The binder covers a largely nonpolar patch on CGI121, a subunit of the EKC/KEOPS complex, here from leotiomyceta. Two target helices and neighboring loops form the patch, with charged side chains around it. The 63-residue binder meets it with two helices of its own.

Target sequence: MSTLETIALPHLPQHHLCVGLFKDVKNAAFLRQQLLAGNADFEYAFLDASVVISRMQFLAASFRGINDYASNRMKSHNVHSEIVFSFSPNNNIAESFRRFGISDTTQNVLAIKVLSPEMTAESVSQHLLQNIEGEPVDVSDANFAEVADQARLRKIYKLNVQTKKNAATVSKASEFKELETSILGVMALKGS

Starting binder: DDDDDESDDERRERRRRRLLRKRIKFIKEAERLAKELGNDDEQYLAAYIVSIGAALIKKAKNN

The two are predicted to dock like this:
């Protein structure tokens, strides 16, 4: 059974993350309906994993969302929706959920929970494993690379017109790192 | 420069590319500094990147 990951956040001692990556999800529509219904038991950041390229991307979005929550600068309704919003290259909340949130047909889901002091990672992990009909896998850059849609990511972040200099000398690892760096730059300097 | 033939779309694209290059440079510098300071653990790097970004945005708005 794959293990969900608990991540301690520097400078945010009351806010740990519980994170799970799920492949071949069969019930994205059910999960989305719980979010739309405002079911407090399902307050998660559910991301379509096709638009998540790496651990650094979701960590940066999570830090941004929690910082905005803790500083009373949120643009959305709760810390988890703020994390989804923080992936976006712009300040359009509805567009952020369309691009990065799950749809009824999403097949690979990254689930992020910000743990409050009264929650345990174990209870959150059990709830995710019981309610997501999919295969839990390691939350790793290798597994993100398997399911990420780099063409879609370049379109969303407007990286399609990037210069082609050094293309003949760029390895696949360098292309991945340059895409990740570009995404982080767009995310980190967005005004929220 | 009274005879500017550049279209509005070309001007917007040039500004967009310049901004993107600046953002990439800041991420690379943040990664470099984190490594020099021995804080290249991904949790610390993510927090550092977000903090620098927030500070730069606040400075630009207060000019």
């Amino acid at each position: 059974m794959s293990t969900l990951e608990t991540i301690a956040l520097p400078h945010l001692p009351q806010h740990h993350l519980c994170v799970g990556l799920f492949k071949d999800v069969k019930n994205a529509a059910f999960l989305r309906q719980q979010l739309l219904a405002g079911n407090a038991d399902f307050e998660y950041a559910f991301l379509d994993a096709s638009v998540v390229i790496s651990r650094m991307q979701f960590l940066a979005a999570s830090f941004r969302g929690i910082n905005d929550y803790a500083s009373n600068r949120m643009k959305s309704h709760n810390v988890h929706s703020e994390i989804v919003f923080s992936f976006s290259p712009n300040n359009n909340i509805a567009e952020s959920f369309r691009r990065f949130g799950i749809s009824d047909t999403t097949q690979n889901v990254l689930a992020i929970k910000v743990l409050s002091p009264e929650m345990t990672a174990e209870s959150v992990s059990q709830h995710l494993l019981q309610n997501i009909e999919g295969e839990p896998v390691d939350v790793s850059d290798a597994n993100f690379a398997e399911v990420a849609d780099q063409a879609r990511l370049r379109k969303i972040y407007k990286l399609n017109v990037q210069t082609k200099k050094n293309a003949a000398t760029v390895s696949k690892a360098s292309e991945f790192k340059e895409l990740e760096t570009s995404i982080l730059g767009v995310m980190a300097l967005k005004g929220s | 420069d009274d005879d500017d033939d550049e279209s509005d779309d070309e001007r917007r694209e040039r500004r967009r590319r310049r901004l993107l290059r600046k953002r990439i440079k800041f991420i690379k510098e943040a990664e470099r500094l984190a490594k020099e300071l021995g804080n290249d653990d991904e949790q610390y790097l993510a927090a550092y990147i977000v903090s620098i970004g927030a500070a730069l945005i606040k400075k630009a708005k207060n000019n």

All structures and outcomes below are computational predictions, not measurements. Each variant is built on the working design, the best so far, and compared with it. Changes are always in the binder, and target residues are identified as such.

## Variant 1: E42R/I49T

In the binder's second helix, E42 forms a salt bridge with target R55 and lies against target L59, while I49 grazes target M56, L184 and A188. Once E42R/I49T is in the sequence, predicted affinity is far lower. No reliable pose emerges. Placing a positive charge beside target R55 is a plausible cause, but the polar threonine may contribute.

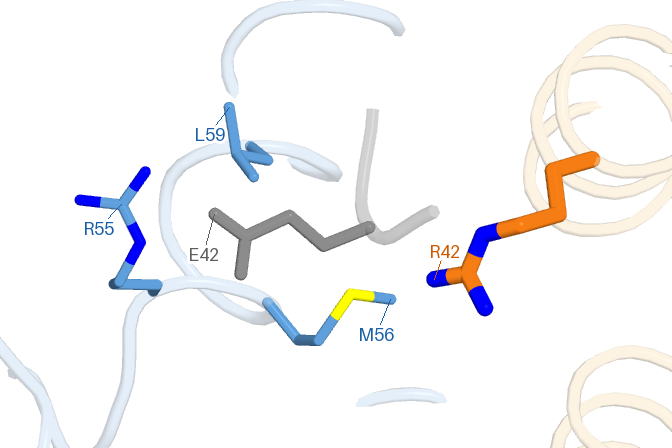
E42R overlaid on the earlier pose near target R55, M56 and L59, with the old side chain gray, the new one orange and target residues blue. Here and below, any dashes link polar atoms that lie close in one sampled model; the text counts only contacts that most of the models share.

## Variant 2: E42T

E42T alone replaces the glutamate paired with target R55. The change seems to hurt predicted binding badly. The binder has no dependable placement, perhaps because threonine is short and uncharged and cannot keep the salt bridge.

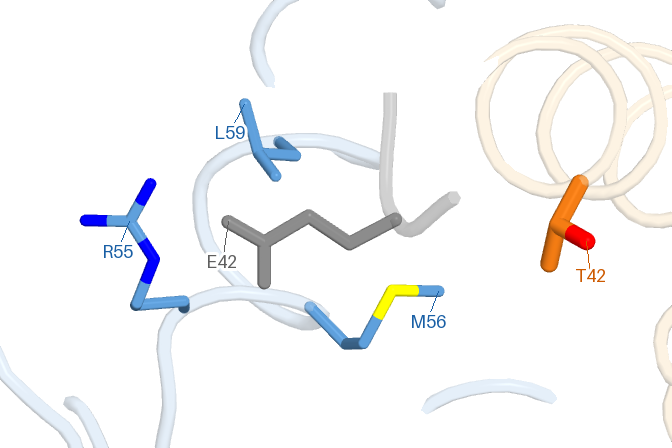
E42T overlaid on the earlier pose beside target R55, M56 and L59.

## Variant 3: R23D/I27L/E42Q

In the first helix, R23 rests on target G185 and L189 and hydrogen-bonds to the latter's backbone, and I27 touches target T181, L184 and G185. E42 pairs with target R55. The R23D/I27L/E42Q combination severely compromises predicted affinity. The pose is uncertain, and the effects of the three changes cannot be separated here.

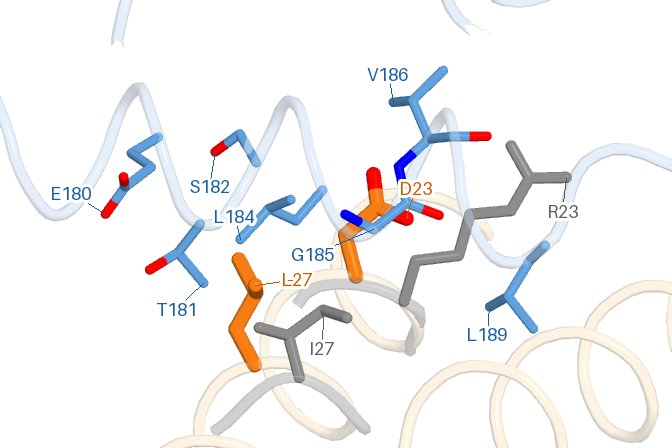
R23D and I27L overlaid on the earlier pose near target T181, L184, G185 and L189.

## Variant 4: E31Q

E31, in the first helix, forms a salt bridge with target K177. For the binder carrying E31Q, predicted association is disfavored relative to the working design. Q31 only brushes target K177 and T181, and contacts shift along the helix, with R23 losing its hydrogen bond. Glutamine is similar in size to glutamate, so the missing charge is the likely cause.

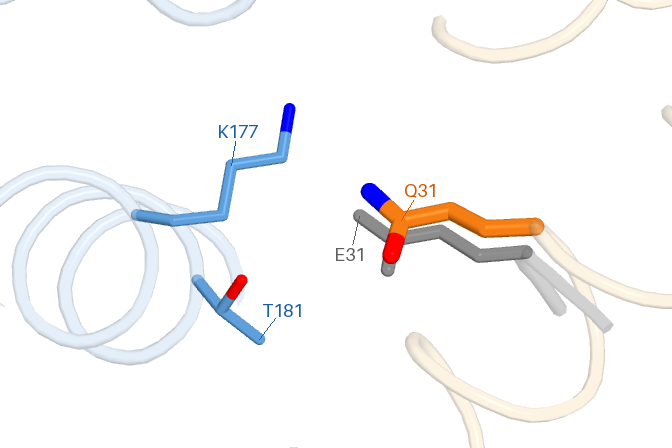
E31Q beside target K177 and T181.

## Variant 5: E42M/Y44H/L45A

E42 pairs with target R55, Y44 lies on target P10, and L45 meets target M56. When E42M/Y44H/L45A is introduced, modelled binding is greatly weakened. No trustworthy pose is found. Losing the charge and shrinking two packing side chains could all contribute.

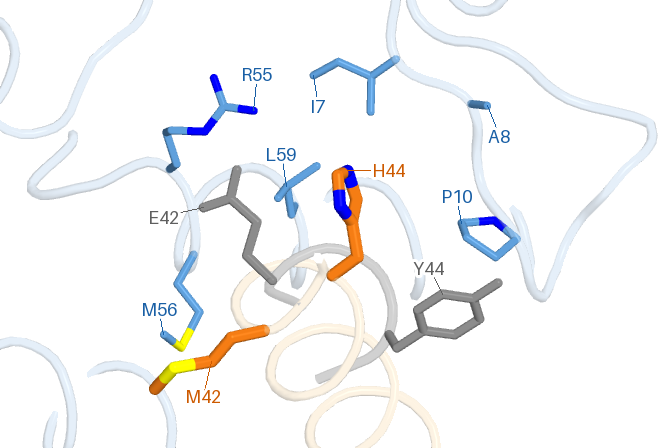
Y44H and E42M near target P10, R55, M56 and L59.

## Variant 6: E31N

E31N puts a shorter amide in place of the partner of target K177. The variant shows reduced predicted binding. Its placement is unreliable, but the failure of both neutral amides suggests that this position benefits from a negative charge.

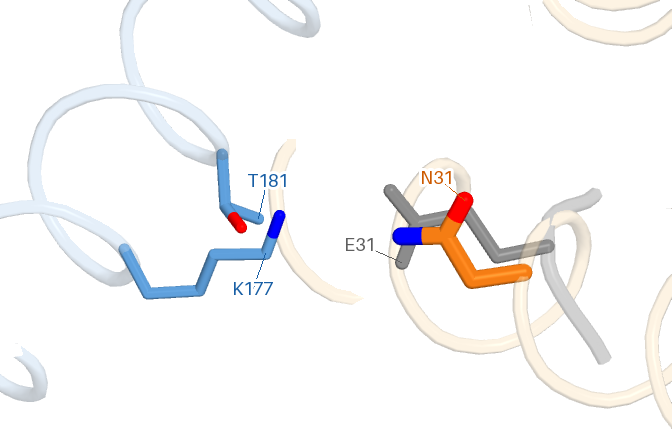
E31N near target K177 and T181.

## Variant 7: R16F/A46Q/I57E

R16 hydrogen-bonds to the backbone of target K158, A46 sits against target L59 and A60, and I57 touches target L189 and G191. With R16F/A46Q/I57E in the sequence, expected affinity is much lower. The pose is unresolved. Phenylalanine cannot make the side-chain hydrogen bond, glutamine may crowd the alanine's site, and glutamate suits a leucine neighbor poorly, but no one cause is isolated.

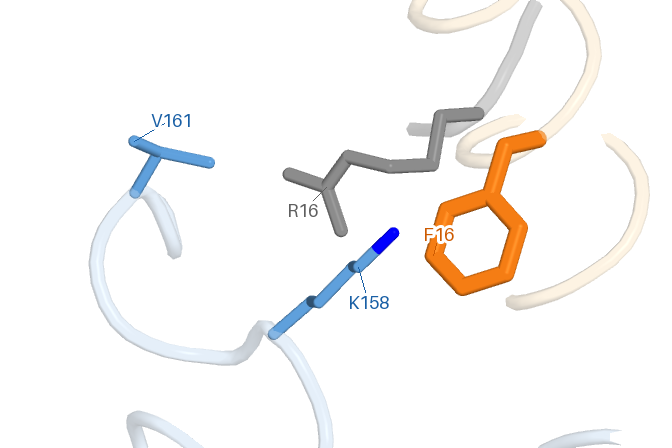
R16F overlaid on the earlier pose near target K158 and V161.

## Variant 8: E42Q

E42Q keeps the length of the side chain that contacts target R55 and L59 but removes its charge. The change appears very damaging to predicted binding. The binder cannot be placed with confidence. This points to charge as the important feature, and E42Q alone could account for the result of variant 3.

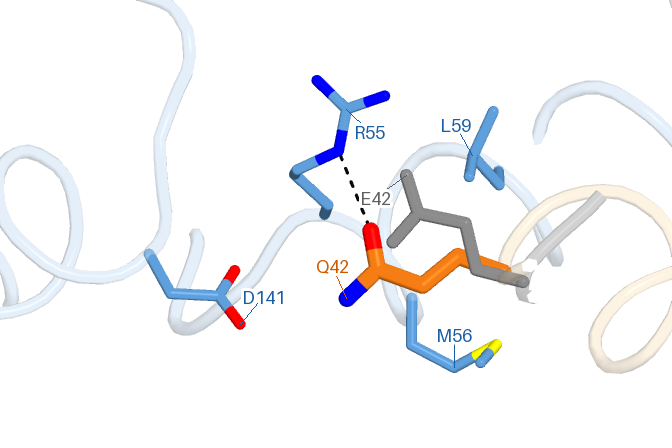
E42Q near target R55, M56, L59 and D141.

## Variant 9: K28A

K28, in the first helix, has only a glancing contact with target T181. The K28A mutation lowers predicted affinity. No firm pose results, and so slight a contact does not explain the loss.

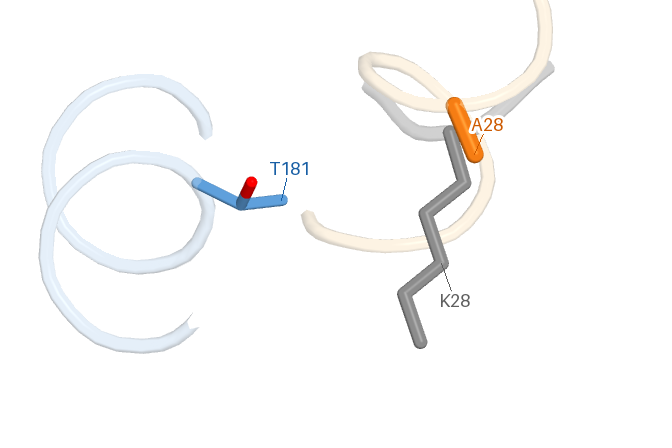
K28A near target T181.

## Variant 10: E42D

E42D shortens the acidic side chain that contacts target R55 and L59. For this binder, predicted association is favored over the working design. D42 keeps the salt bridge and now rests on target M56. Binder A47 gains contact with target P10, while binder L56 leaves target L189. Aspartate probably preserves the useful charge while letting the helix settle differently. E42D enters the working design.

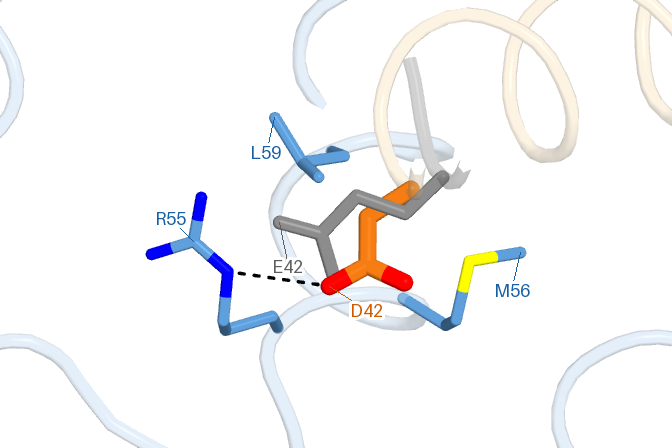
E42D beside target R55, M56 and L59.

## Variant 11: L20H/Q43E

L20, in the first helix, lies against target L159, and Q43, in the second, touches target P10. When L20H/Q43E is introduced, modelled binding improves. E43 forms a salt bridge with target R55 and packs against target I7, P10 and L59, despite the like charge of target E5 nearby. H20 only grazes target L159 and S182. The contacts suggest that the added acid matters more, though neither change is tested alone. Both are carried forward.

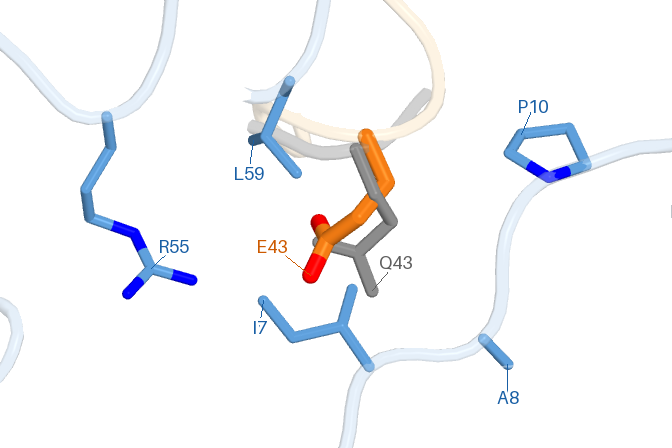
Q43E among target I7, P10, R55 and L59.

## Variant 12: E43D/S51N/I57L

E43 spans target I7, P10, L59 and R55, S51 skims target F63, and I57 contacts target L189 and G191. The E43D/S51N/I57L variant shows sharply reduced predicted binding. It has no credible pose. Aspartate may be too short to both pack and pair at position 43, although the other changes could be responsible.

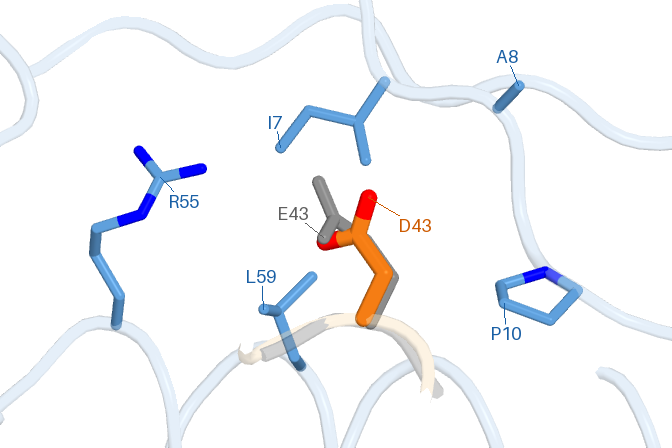
E43D near target I7, P10, R55 and L59.

## Variant 13: F26Y/K28N

F26 rests on target L189, and K28 lightly touches target T181. Once F26Y/K28N is present, predicted affinity falls steeply. Y26 and N28 keep those same contacts, which leaves the drop unexplained. Since K28A also fares poorly, the lysine may contribute in a way the contacts do not reveal.

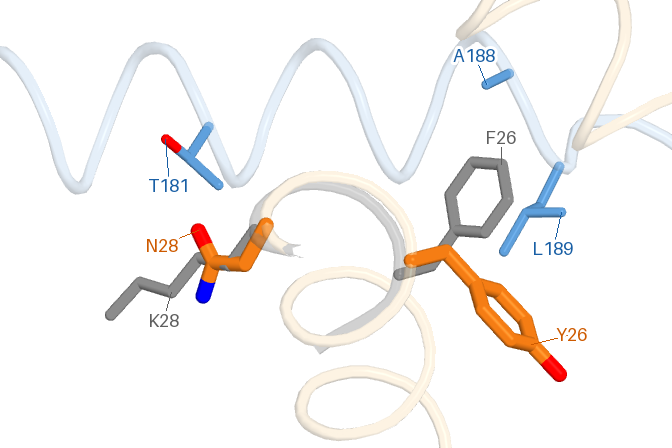
F26Y and K28N near target T181, A188 and L189.

## Variant 14: R16S/E43L/I57A

R16 now only brushes target K158, E43 pairs with target R55 while packing beside it, and I57 meets target L189 and G191. The R16S/E43L/I57A changes seem to hurt modelled binding considerably. L43 packs against target I7, P10, L59 and F63, but neither it nor D42 forms a salt bridge with target R55. S16 makes no lasting contact, and A57 just grazes target S192. The added nonpolar contact apparently cannot offset these combined losses.

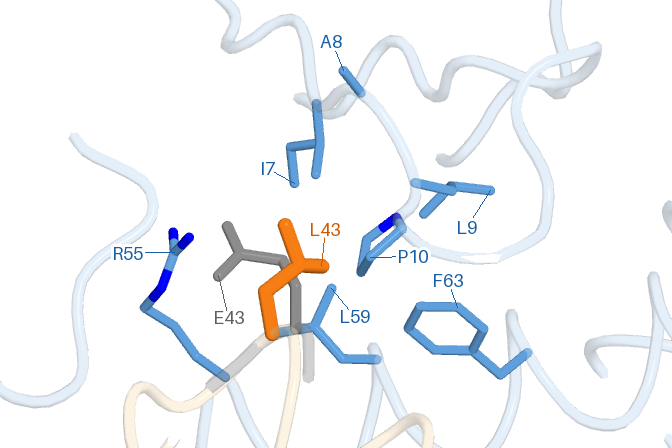
E43L among target I7, P10, R55, L59 and F63.

## Variant 15: R23M/L33E/A54K

R23 lies across target G185, V186 and L189, L33 makes no stable target contact, and A54 skims target A188. The R23M/L33E/A54K combination boosts predicted affinity. M23 covers target G185, A188 and L189. K54 forms a salt bridge with target D68 and lies along target R64 despite their like charges, while E33 stays off the target.

H20 also gains packing and a hydrogen bond to the backbone of target S182, whereas D42 loses its salt bridge and F26 leaves target L189. Methionine's fit to a nonpolar patch and the new charge pair are both plausible reasons for the gain. All three changes join the working design.

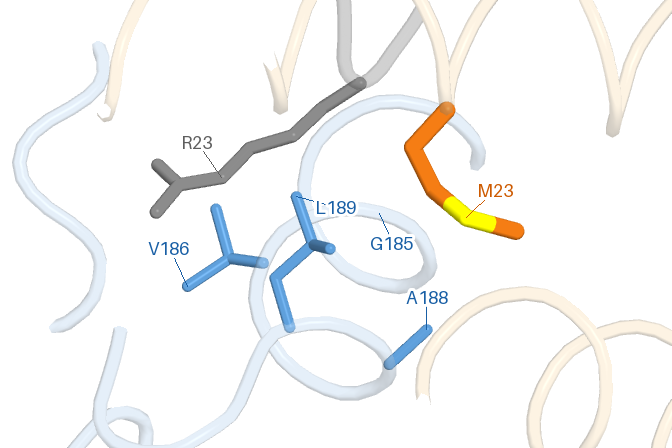
R23M against target G185, V186, A188 and L189.

## Variant 16: H20L/Y44E

H20 hydrogen-bonds to the backbone of target S182 and packs against target S182, G185 and V186, while Y44 lies on target P10. For the binder carrying H20L/Y44E, predicted association is about on par with the working design. L20 contacts target G185, V186 and L189, and E44 keeps the P10 contact and hydrogen-bonds to target H11. Both positions may be tolerant, or the effects may cancel. The working design is unchanged.

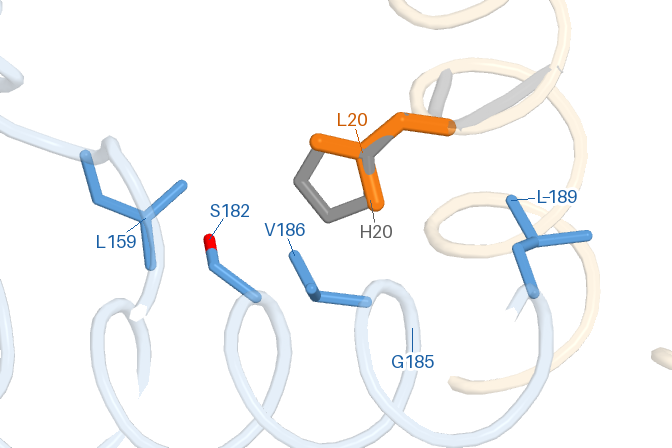
H20L near target S182, G185, V186 and L189.

## Variant 17: H20N/M23Q

H20 and M23 together cover target S182, G185, V186, A188 and L189. When H20N/M23Q is introduced, predicted binding is weakened. N20 loses the histidine's hydrogen bond and packing, and only brushes target K158, L159 and N160. Q23 still lies on target G185, V186 and L189. Polar amides probably suit this largely nonpolar stretch less well, though their separate effects are unknown.

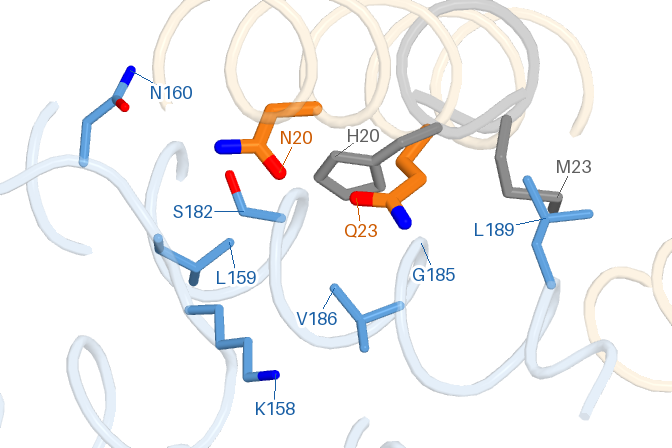
M23Q and H20N near target L159, S182, G185, V186 and L189.

## What the predictions favor

The best design overall is variant 15, which carries L20H/R23M/L33E/E42D/Q43E/A54K and is predicted to bind far better than the start, with a confidently modelled interface.

Final binder: DDDDDESDDERRERRRRRLHRKMIKFIKEAEREAKELGNDDDEYLAAYIVSIGKALIKKAKNN

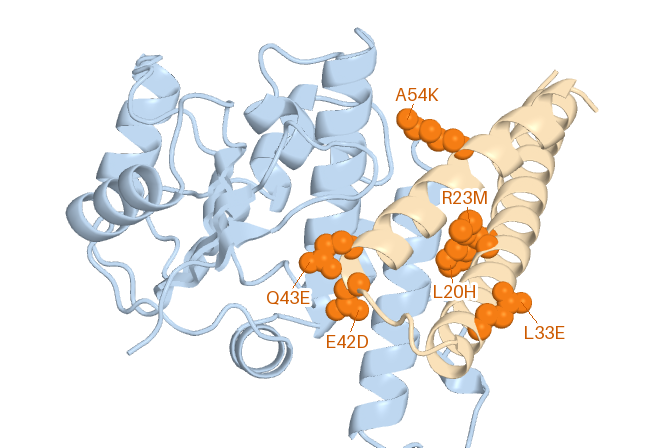
The final complex, with the target pale blue, the binder pale orange and side chains that differ from the start as orange spheres.

The predictions favor a nonpolar center on the binder. In its first helix, M23, I24 and I27 cover the target stretch from T181 to L189, with histidine or possibly leucine at position 20. In its second, L45, A46, A47 and V50 cover target M56, L59, A60 and F63, while I49 meets target L184 and I57 meets target L189. Most of these assignments rest on contacts rather than isolated changes.

The clearest preferences are for acids at the edge: glutamate at binder position 31, facing target K177, and an acid at 42, preferably aspartate. Neither D42 nor E43 keeps a salt bridge to target R55 in the final model, so negative charge in that region may matter more than a fixed pair. E43, packed against target I7, P10 and L59, and K54, paired with target D68, are favored only as parts of combinations.

The predictions argue against neutralizing binder positions 31 or 42, replacing K28, or putting amides at both 20 and 23. More tentatively, they discourage enlarging A46 or giving up the isoleucine at 57.